# Side-chain swaps in a minibinder against a Kribbella RimI-like enzyme

The target was the ribosomal protein S18 acetylase RimI-like enzyme from Kribbella.

Target sequence: MEDVHLRPATAADDEFLYDLHRRTLGDVIEATWGPWDDDVQREFHRKWFAPETVEIVFVGGRPAGMVQAAMTDATTFYISRIEIAPEVQGGGVGTALLRGLLDRARASGANAVELHVLQLNRARHLYERLGFRVANVEPPKLRMRLAL

Starting binder sequence: MKKLTPEERRRVEEEVRAVAAELKRAADEGAPEEEFLRLQRKLADVFEKNGLGPLTYVAHQLNPPEPGETVAEYRKLITDYLEFFLKFLRKQ

Structure prediction before any mutation:
């Protein structure tokens, strides 16, 4: 498996992150809510994207994903967003990244990791294989939890 | 995104403002998380019923108040979301 490492995002990553979001979630967002509207999506990204909370994922020295994750209270580590470019999916990168996040959560004192995933998003199968279980159904999303 | 008639747009704007007011009141009253989730769905339903899928998506990003977030901060967030929605409703 190619080397995976992370760095904090900066404002220079803005277009990469927007393009990544469209390429990773665009189809499932369209299946859930209808055709992508680039004007709405870009303005939402501009207003509420906070690069100081985001890390860029590199695979083999190339930018290939992103993570937004942190402790939300004394015991819960929350993955707000995790995206891996389609061209590197299927090589175990998603599993490696998630295992690294679980290690980070343990080191931070968490006893659980939580995330939300769209019901139509096939990524839920990877989460299930790693031990996440559905904790709540919040249509069109699932809240999933893994006990550490 | 569906184009609305001027009358439909005014009615959607009224409904969105009403739900925004409900969200602010829920924050003022210290309502439980379930009430914010109900109101988020109510807001999303306004857009969905009117064929405004892109705004429905954005409505679903509006989370309940986060731990440590003050009522004033949450009220500002709701105002900012309302301005966002009105911007795109008025571009119709």
């Amino acid at each position: 498996m190619e080397d995976v490492h992370l760095r904090p995002a900066t404002a220079a990553d803005d277009e990469f992150l927007y393009d990544l979001h469209r390429r990773t979630l665009g189809d499932v967002i369209e299946a859930t809510w209808g055709p992508w509207d680039d004007d709405v999506q870009r303005e939402f990204h501009r207003k509420w994207f906070a690069p100081e909370t985001v890390e860029i994922v590199f695979v083999g020295g190339r930018p290939a994903g992103m993570v937004q994750a942190a402790m939300t209270d004394a015991t819960t580590f929350y993955i707000s967003r995790i995206e891996i470019a389609p061209e590197v999916q299927g090589g175990g990168v998603g599993t490696a990244l998630l295992r690294g996040l679980l290690d980070r959560a343990r080191a931070s004192g968490a006893n659980a990791v939580e995330l939300h995933v769209l019901q139509l998003n096939r990524a839920r199968h990877l989460y299930e294989r790693l031990g996440f279980r559905v904790a709540n159904v919040e249509p069109p999303k699932l809240r999933m939890r893994l006990a550490l | 995104m569906k184009k609305l008639t001027p009358e439909e747009r005014r009615r959607v704007e009224e409904e969105v403002r009403a739900v925004a007011a409900e969200l602010k009141r829920a924050a003022d009253e210290g309502a439980p998380e379930e009430e914010f989730l109900r109101l988020q769905r109510k807001l999303a339903d306004v857009f969905e019923k009117n064929g405004l899928g892109p705004l429905t998506y954005v409505a679903h990003q509006l989370n309940p108040p986060e731990p440590g977030e003050t009522v004033a901060e949450y009220r500002k967030l709701i105002t900012d979301y309302l301005e966002f929605f009105l911007k795109f409703l008025r571009k119709q």

All structures and effects on binding described here were computed, not measured.

## The binder's fourth helix and its flanking contacts

Step 1 combined Lys24→Phe in the binder's first helix with Phe84→Val in its fourth, and predicted affinity fell sharply. Lys24 had made no lasting contact, whereas Phe84 had nestled among target Val40, Glu43, Phe44 and Trp48. The variant could not be placed reliably, but valine was probably too short to cover this largely hydrophobic patch.

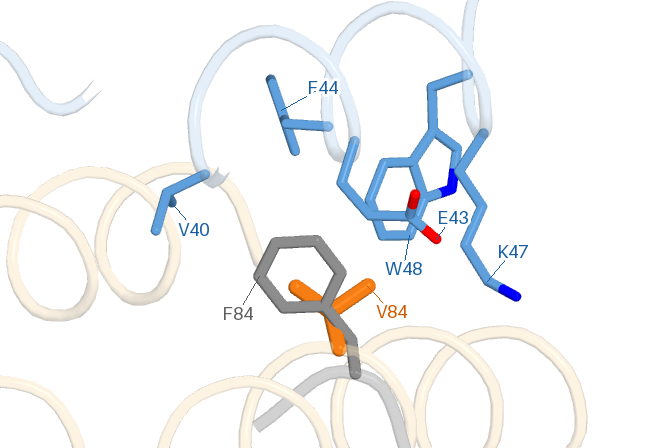
Phe84→Val, with the old side chain in gray, the new one in orange, and target Val40, Glu43, Phe44, Lys47 and Trp48 in blue. In every panel, a dashed line is a polar contact in that particular model; a bond that most other predictions lack is treated as absent in the text.

In step 2, Arg41→His in the second helix and His60→Arg in the third made the design far less likely to bind, by the model. Arg41 had hydrogen-bonded to the backbone of target Pro139. His60 had rested against target Trp33 and Pro140, its backbone hydrogen-bonded to target Lys141. No dependable pose emerged, though a compact ring may have suited that niche better than a long, charged chain.

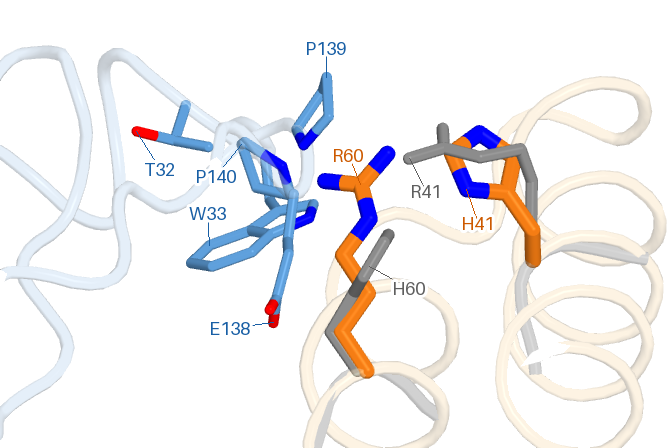
His60→Arg and Arg41→His, overlaid on the earlier pose near target Trp33, Pro139 and Pro140.

Step 3, Arg41→Ile with Phe84→Leu, was predicted to destabilize the complex greatly. Ile41 made no stable contact, and Leu84 touched target Glu43, Phe44 and Lys47 but missed Val40 and Trp48. Binder Phe85 and Phe88 met target Phe44 while Gln61 left it, suggesting an interface that had shifted without making up for the missing ring.

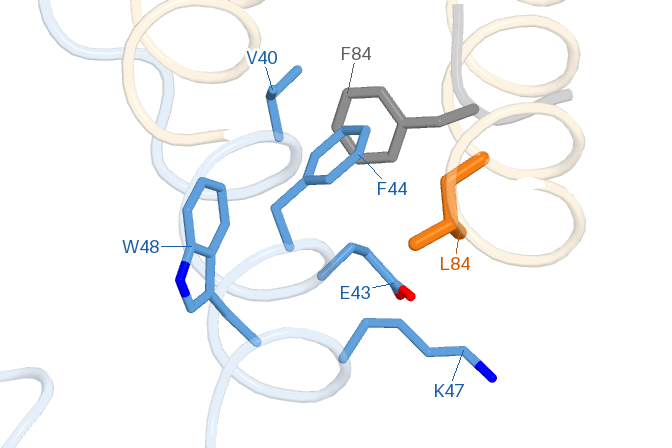
Phe84→Leu beside target Val40, Glu43, Phe44, Lys47 and Trp48.

With Leu55→Ala in the third helix and Phe88→Leu in the fourth, step 4 brought a steep fall in predicted affinity. Both original residues had covered target Val40, and Phe88 had also reached target Asp39 and Glu43. The variant's placement was uncertain, but shrinking both may have left Val40 poorly buried. The starting sequence remained the best design so far.

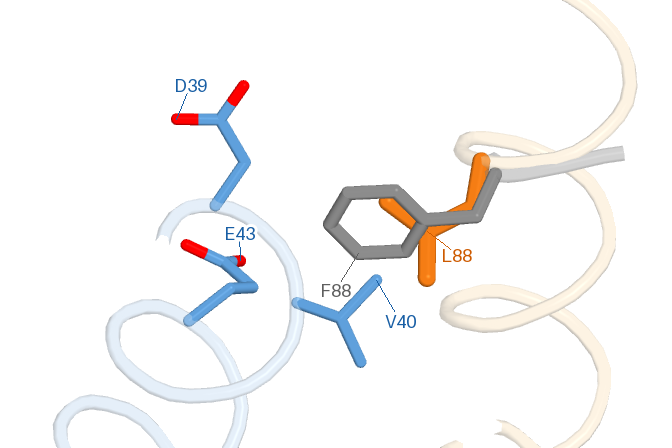
Phe88→Leu, overlaid on the earlier pose beside target Asp39, Val40 and Glu43.

## The binder's third helix against target Trp33 and Val40

Step 5 paired Thr56→Ala in the third helix with Glu66→Lys in a loop, and predicted affinity rose. Thr56 had leaned on target Trp33, which alanine only grazed, and position 66 made no lasting contact in either form. Elsewhere, binder Glu33 gained a salt bridge to target Arg143. Removing a branched, polar group beside the indole may have eased the fit, although neither swap was tested alone. Both were carried forward.

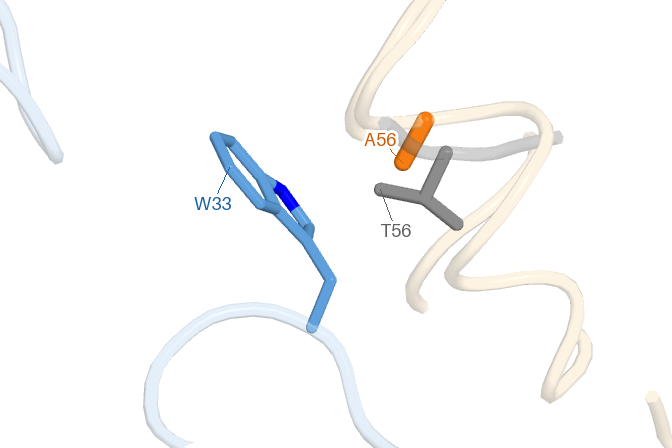
Thr56→Ala next to target Trp33.

Leu55→Phe and Tyr57→Phe, in step 6, were predicted to destabilize the complex severely. Phe55 still touched target Val40, and Phe57 kept the tyrosine's contacts with target Ile29, Trp33 and Gln41. The hydrogen bond to target His21, however, disappeared with the hydroxyl. That loss was a plausible cause, although extra bulk at position 55 could also have contributed.

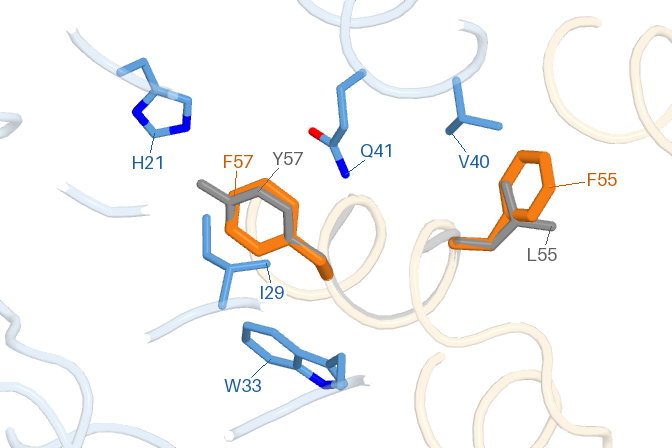
Tyr57→Phe and Leu55→Phe among target His21, Ile29, Trp33, Val40 and Gln41.

Step 7 introduced Leu55→Arg and His60→Ile, leaving a design much less likely to bind, by the model. With no trustworthy pose, only the old contacts offered an explanation. Arginine would bring a charge to where leucine had covered target Val40, and isoleucine would remove the flat ring beside target Trp33 and Pro140.

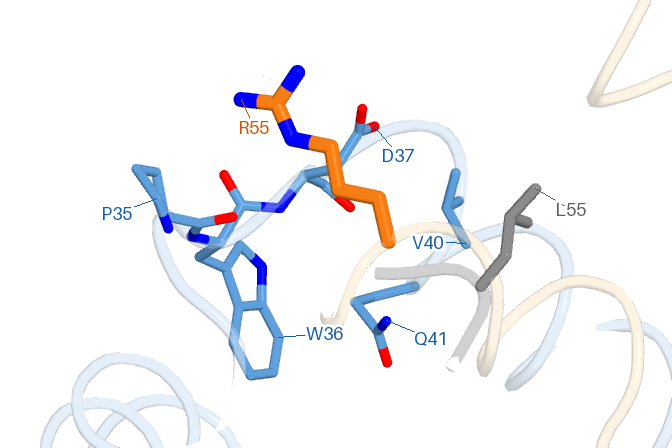
Leu55→Arg, overlaid on the earlier pose near target Pro35, Asp37, Val40 and Gln41.

After Pro54→Phe and Phe88→Trp in step 8, predicted affinity was essentially unchanged. Phe54, early in the third helix, met target Asp37 and Val40 as proline had. Trp88 preserved the old packing and added a hydrogen bond to target Glu43, but binder Leu55 lost touch with target Val40. Gains and losses may have cancelled, and neither swap was kept.

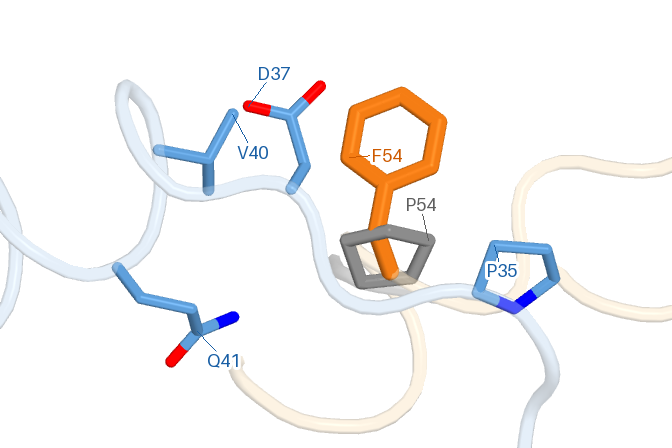
Pro54→Phe near target Pro35, Asp37, Val40 and Gln41.

## Charged surface positions and the patch around target Phe44

Step 9 combined Arg41→Ala, the reversal Lys66→Glu and the fourth-helix swap Lys76→Glu, which together were predicted to stabilize the complex. Arg41 had by then only brushed target Pro139, and none of the new residues held a contact, so direct interactions did not explain the gain. Each swap made the binder more negative, raising the possibility of a longer-range electrostatic effect. This variant became the best design so far.

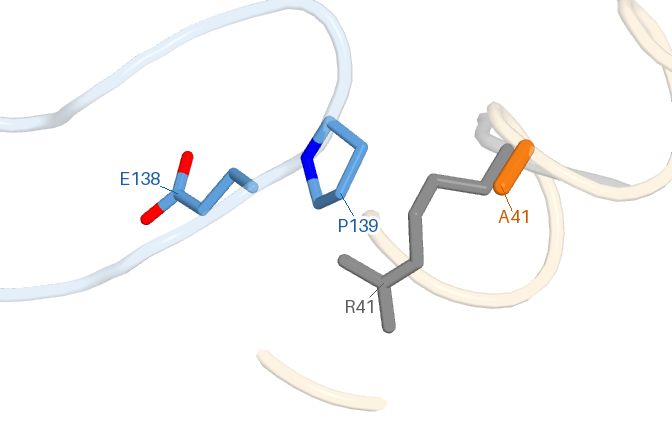
Arg41→Ala near target Glu138 and Pro139.

In step 10, Phe84→His and Lys87→His caused a large fall in predicted affinity, and the complex could not be modelled with confidence. Histidine offered a smaller, more polar ring where Phe84 had met target Phe44 and Trp48. Being mostly uncharged, it was also unlikely to replace the salt bridge from binder Lys87 to target Glu43.

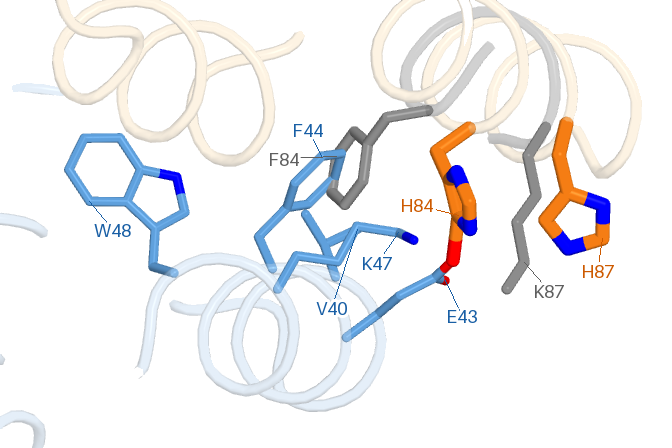
Phe84→His and Lys87→His beside target Val40, Glu43, Phe44, Lys47 and Trp48.

Step 11, Glu33→Ala in the second helix with Phe84→Ala, made binding far less likely, by the model. The salt bridge to target Arg143 vanished, and Ala84 reached only target Phe44 and Lys47. New hydrogen bonds, from binder Gln40 to target Lys141 and from binder Glu48 to target Trp33, apparently could not offset the lost charge pair and aromatic packing.

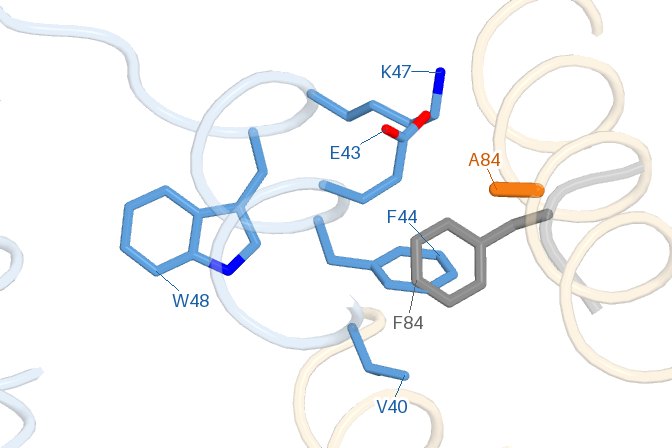
Phe84→Ala facing target Val40, Glu43, Phe44, Lys47 and Trp48.

Glu66→Lys returned in step 12 alongside Thr79→Glu in the fourth helix, and the design was more likely to bind, by the model. Neither position engaged the target before or after, so the contacts gave no explanation. Because gains had accompanied swaps in both directions at position 66, no charge preference could be assigned there. Both swaps entered the best design so far.

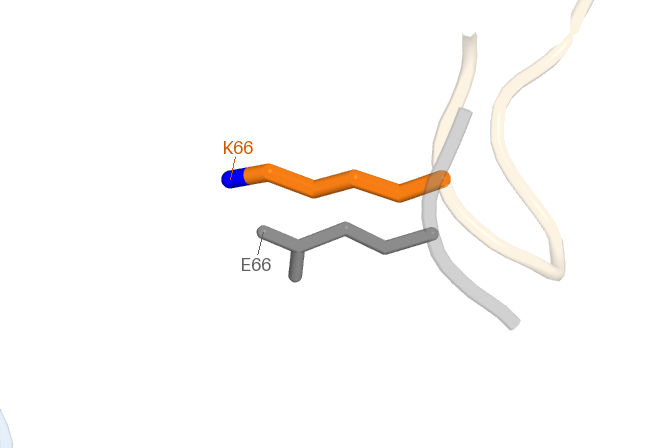
Glu66→Lys, with no target residue close enough to be drawn.

## The packing face of the binder's third and fourth helices

Step 13 joined Met1→Glu at the N-terminus to Val58→Ile in the third helix, and predicted affinity fell. Glu1 lost methionine's glancing contacts with target Asp37 and Val40, while Ile58 kept target Phe44 and added Val40. A salt bridge that binder Lys91 had by then formed with target Asp39 was lost. Either repulsion near these acidic residues or crowding by isoleucine could have been responsible.

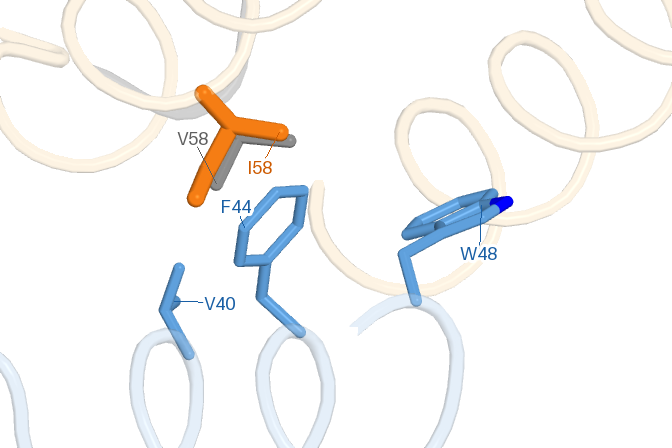
Val58→Ile beside target Val40, Phe44 and Trp48.

In step 14, Tyr57→Ile and Leu77→Val were predicted to destabilize the complex strongly. Ile57 still lay against target Ile29, Trp33 and Gln41 but could not hydrogen-bond to His21. Val77, in the fourth helix, gave up a marginal contact with target Trp48, and the binder's Lys91 salt bridge was again absent. As in step 6, the result suggested that packing alone was insufficient at position 57.

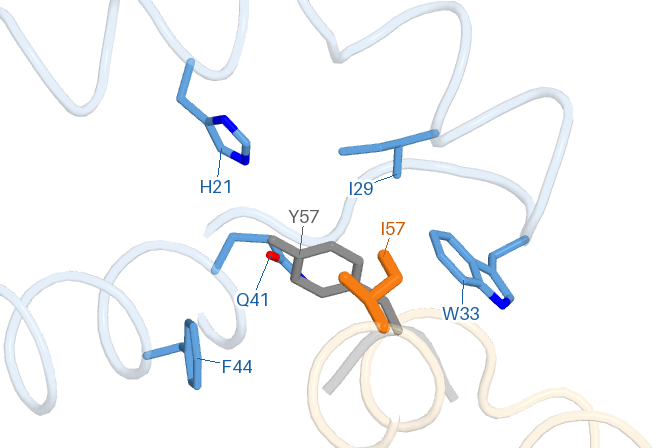
Tyr57→Ile among target His21, Ile29, Trp33, Gln41 and Phe44.

Ala56→Met, His60→Met and Phe88→Asn made up step 15, in which predicted affinity fell steeply. Both methionines lay against target Trp33, but position 60 lost target Pro140 and its backbone hydrogen bond to Lys141. Asn88 traded the ring's broad packing for a hydrogen bond to target Glu43, and binder Leu55 and Lys91 also lost their partners. Flexible or small polar side chains seemed poor substitutes for these rings.

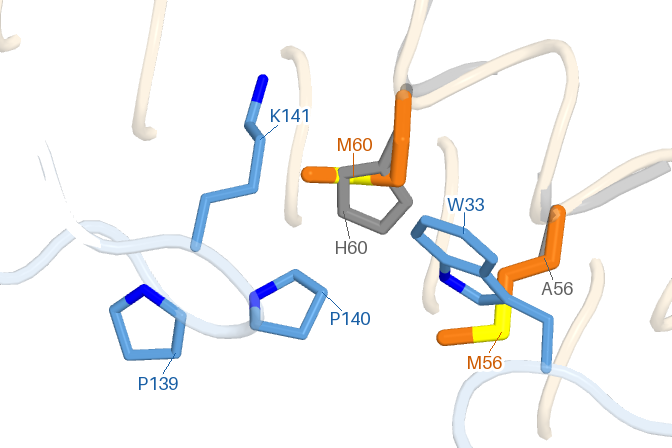
His60→Met and Ala56→Met near target Trp33, Pro139, Pro140 and Lys141.

Step 16, with Gly53→Ile in the third helix and Tyr81→Met in the fourth, gave a design far less likely to bind, by the model. Ile53 pressed on target Trp33, which glycine had scarcely reached. Tyr81 had covered target Phe44 and Trp48, whereas methionine only skimmed Trp48. Lost aromatic packing was a likely cause, though strain from replacing glycine could not be excluded.

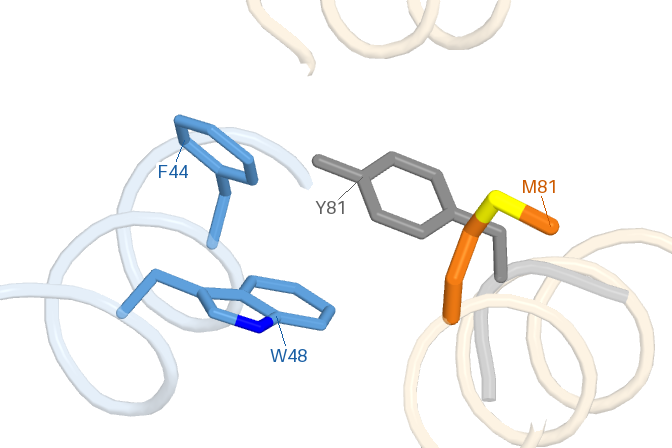
Tyr81→Met beside target Phe44 and Trp48.

Step 17 combined Ala56→Met, Phe84→Arg and Phe88→Tyr, and was predicted to destabilize the complex greatly. No reliable pose was found. Methionine added bulk near target Trp33 and tyrosine retained a ring at position 88, but the likeliest difficulty was arginine's charge at a site that had faced target Val40, Phe44 and Trp48.

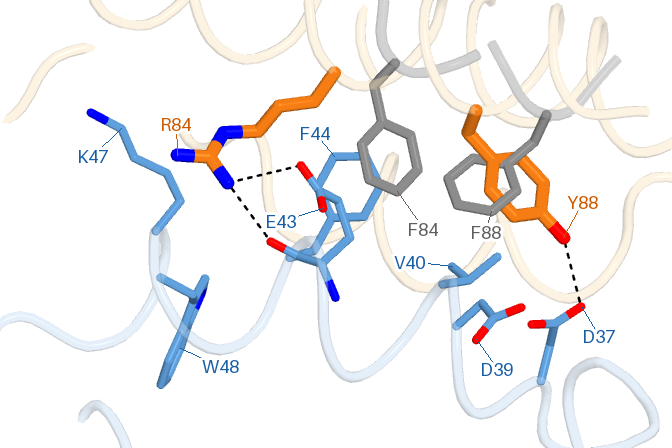
Phe84→Arg and Phe88→Tyr near target Asp39, Val40, Glu43, Phe44 and Trp48.

## The interface as a whole

The best design overall came from step 12, with predicted affinity far above that of the start and a confidently modelled interface. It carried Arg41→Ala, Thr56→Ala, Glu66→Lys, Lys76→Glu and Thr79→Glu.

Final binder sequence: MKKLTPEERRRVEEEVRAVAAELKRAADEGAPEEEFLRLQAKLADVFEKNGLGPLAYVAHQLNPPKPGETVAEYRELIEDYLEFFLKFLRKQ

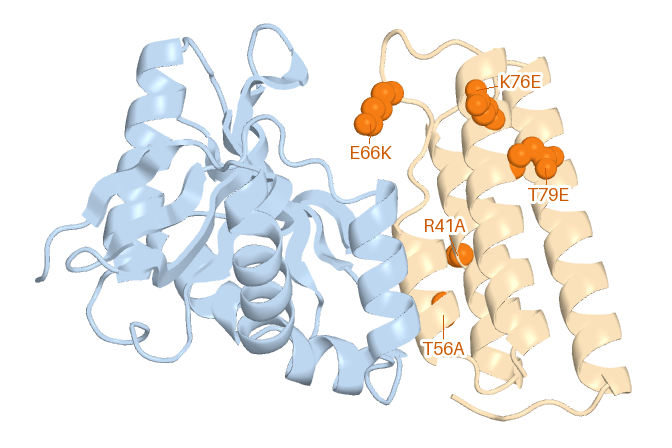
The final complex, with the target in pale blue, the binder in pale orange and side chains that differ from the start as orange spheres.

The predictions favored preserving the central contacts and adjusting the periphery, although swaps always came in groups and preferences at single positions remained inferences. On the binder's third helix, they favored Tyr57, whose ring met target Ile29 and Trp33 and whose hydroxyl could reach His21, and the compact His60 ring against target Trp33 and Pro140. Binder Pro54, Leu55 and Val58 supplied nonpolar cover for target Val40 and Phe44, assisted by Gln61. On the fourth helix, they favored aromatic Tyr81 and Phe84 over target Phe44 and Trp48, and a large ring at position 88, where tryptophan appeared tolerable. Binder Lys87 and Lys91 provided positive partners for target Glu43 and Asp39.

The predictions disfavored designs with smaller, polar or charged replacements for binder Phe84, no hydroxyl at position 57, or no ring at position 60, 81 or 88, even when new contacts formed elsewhere.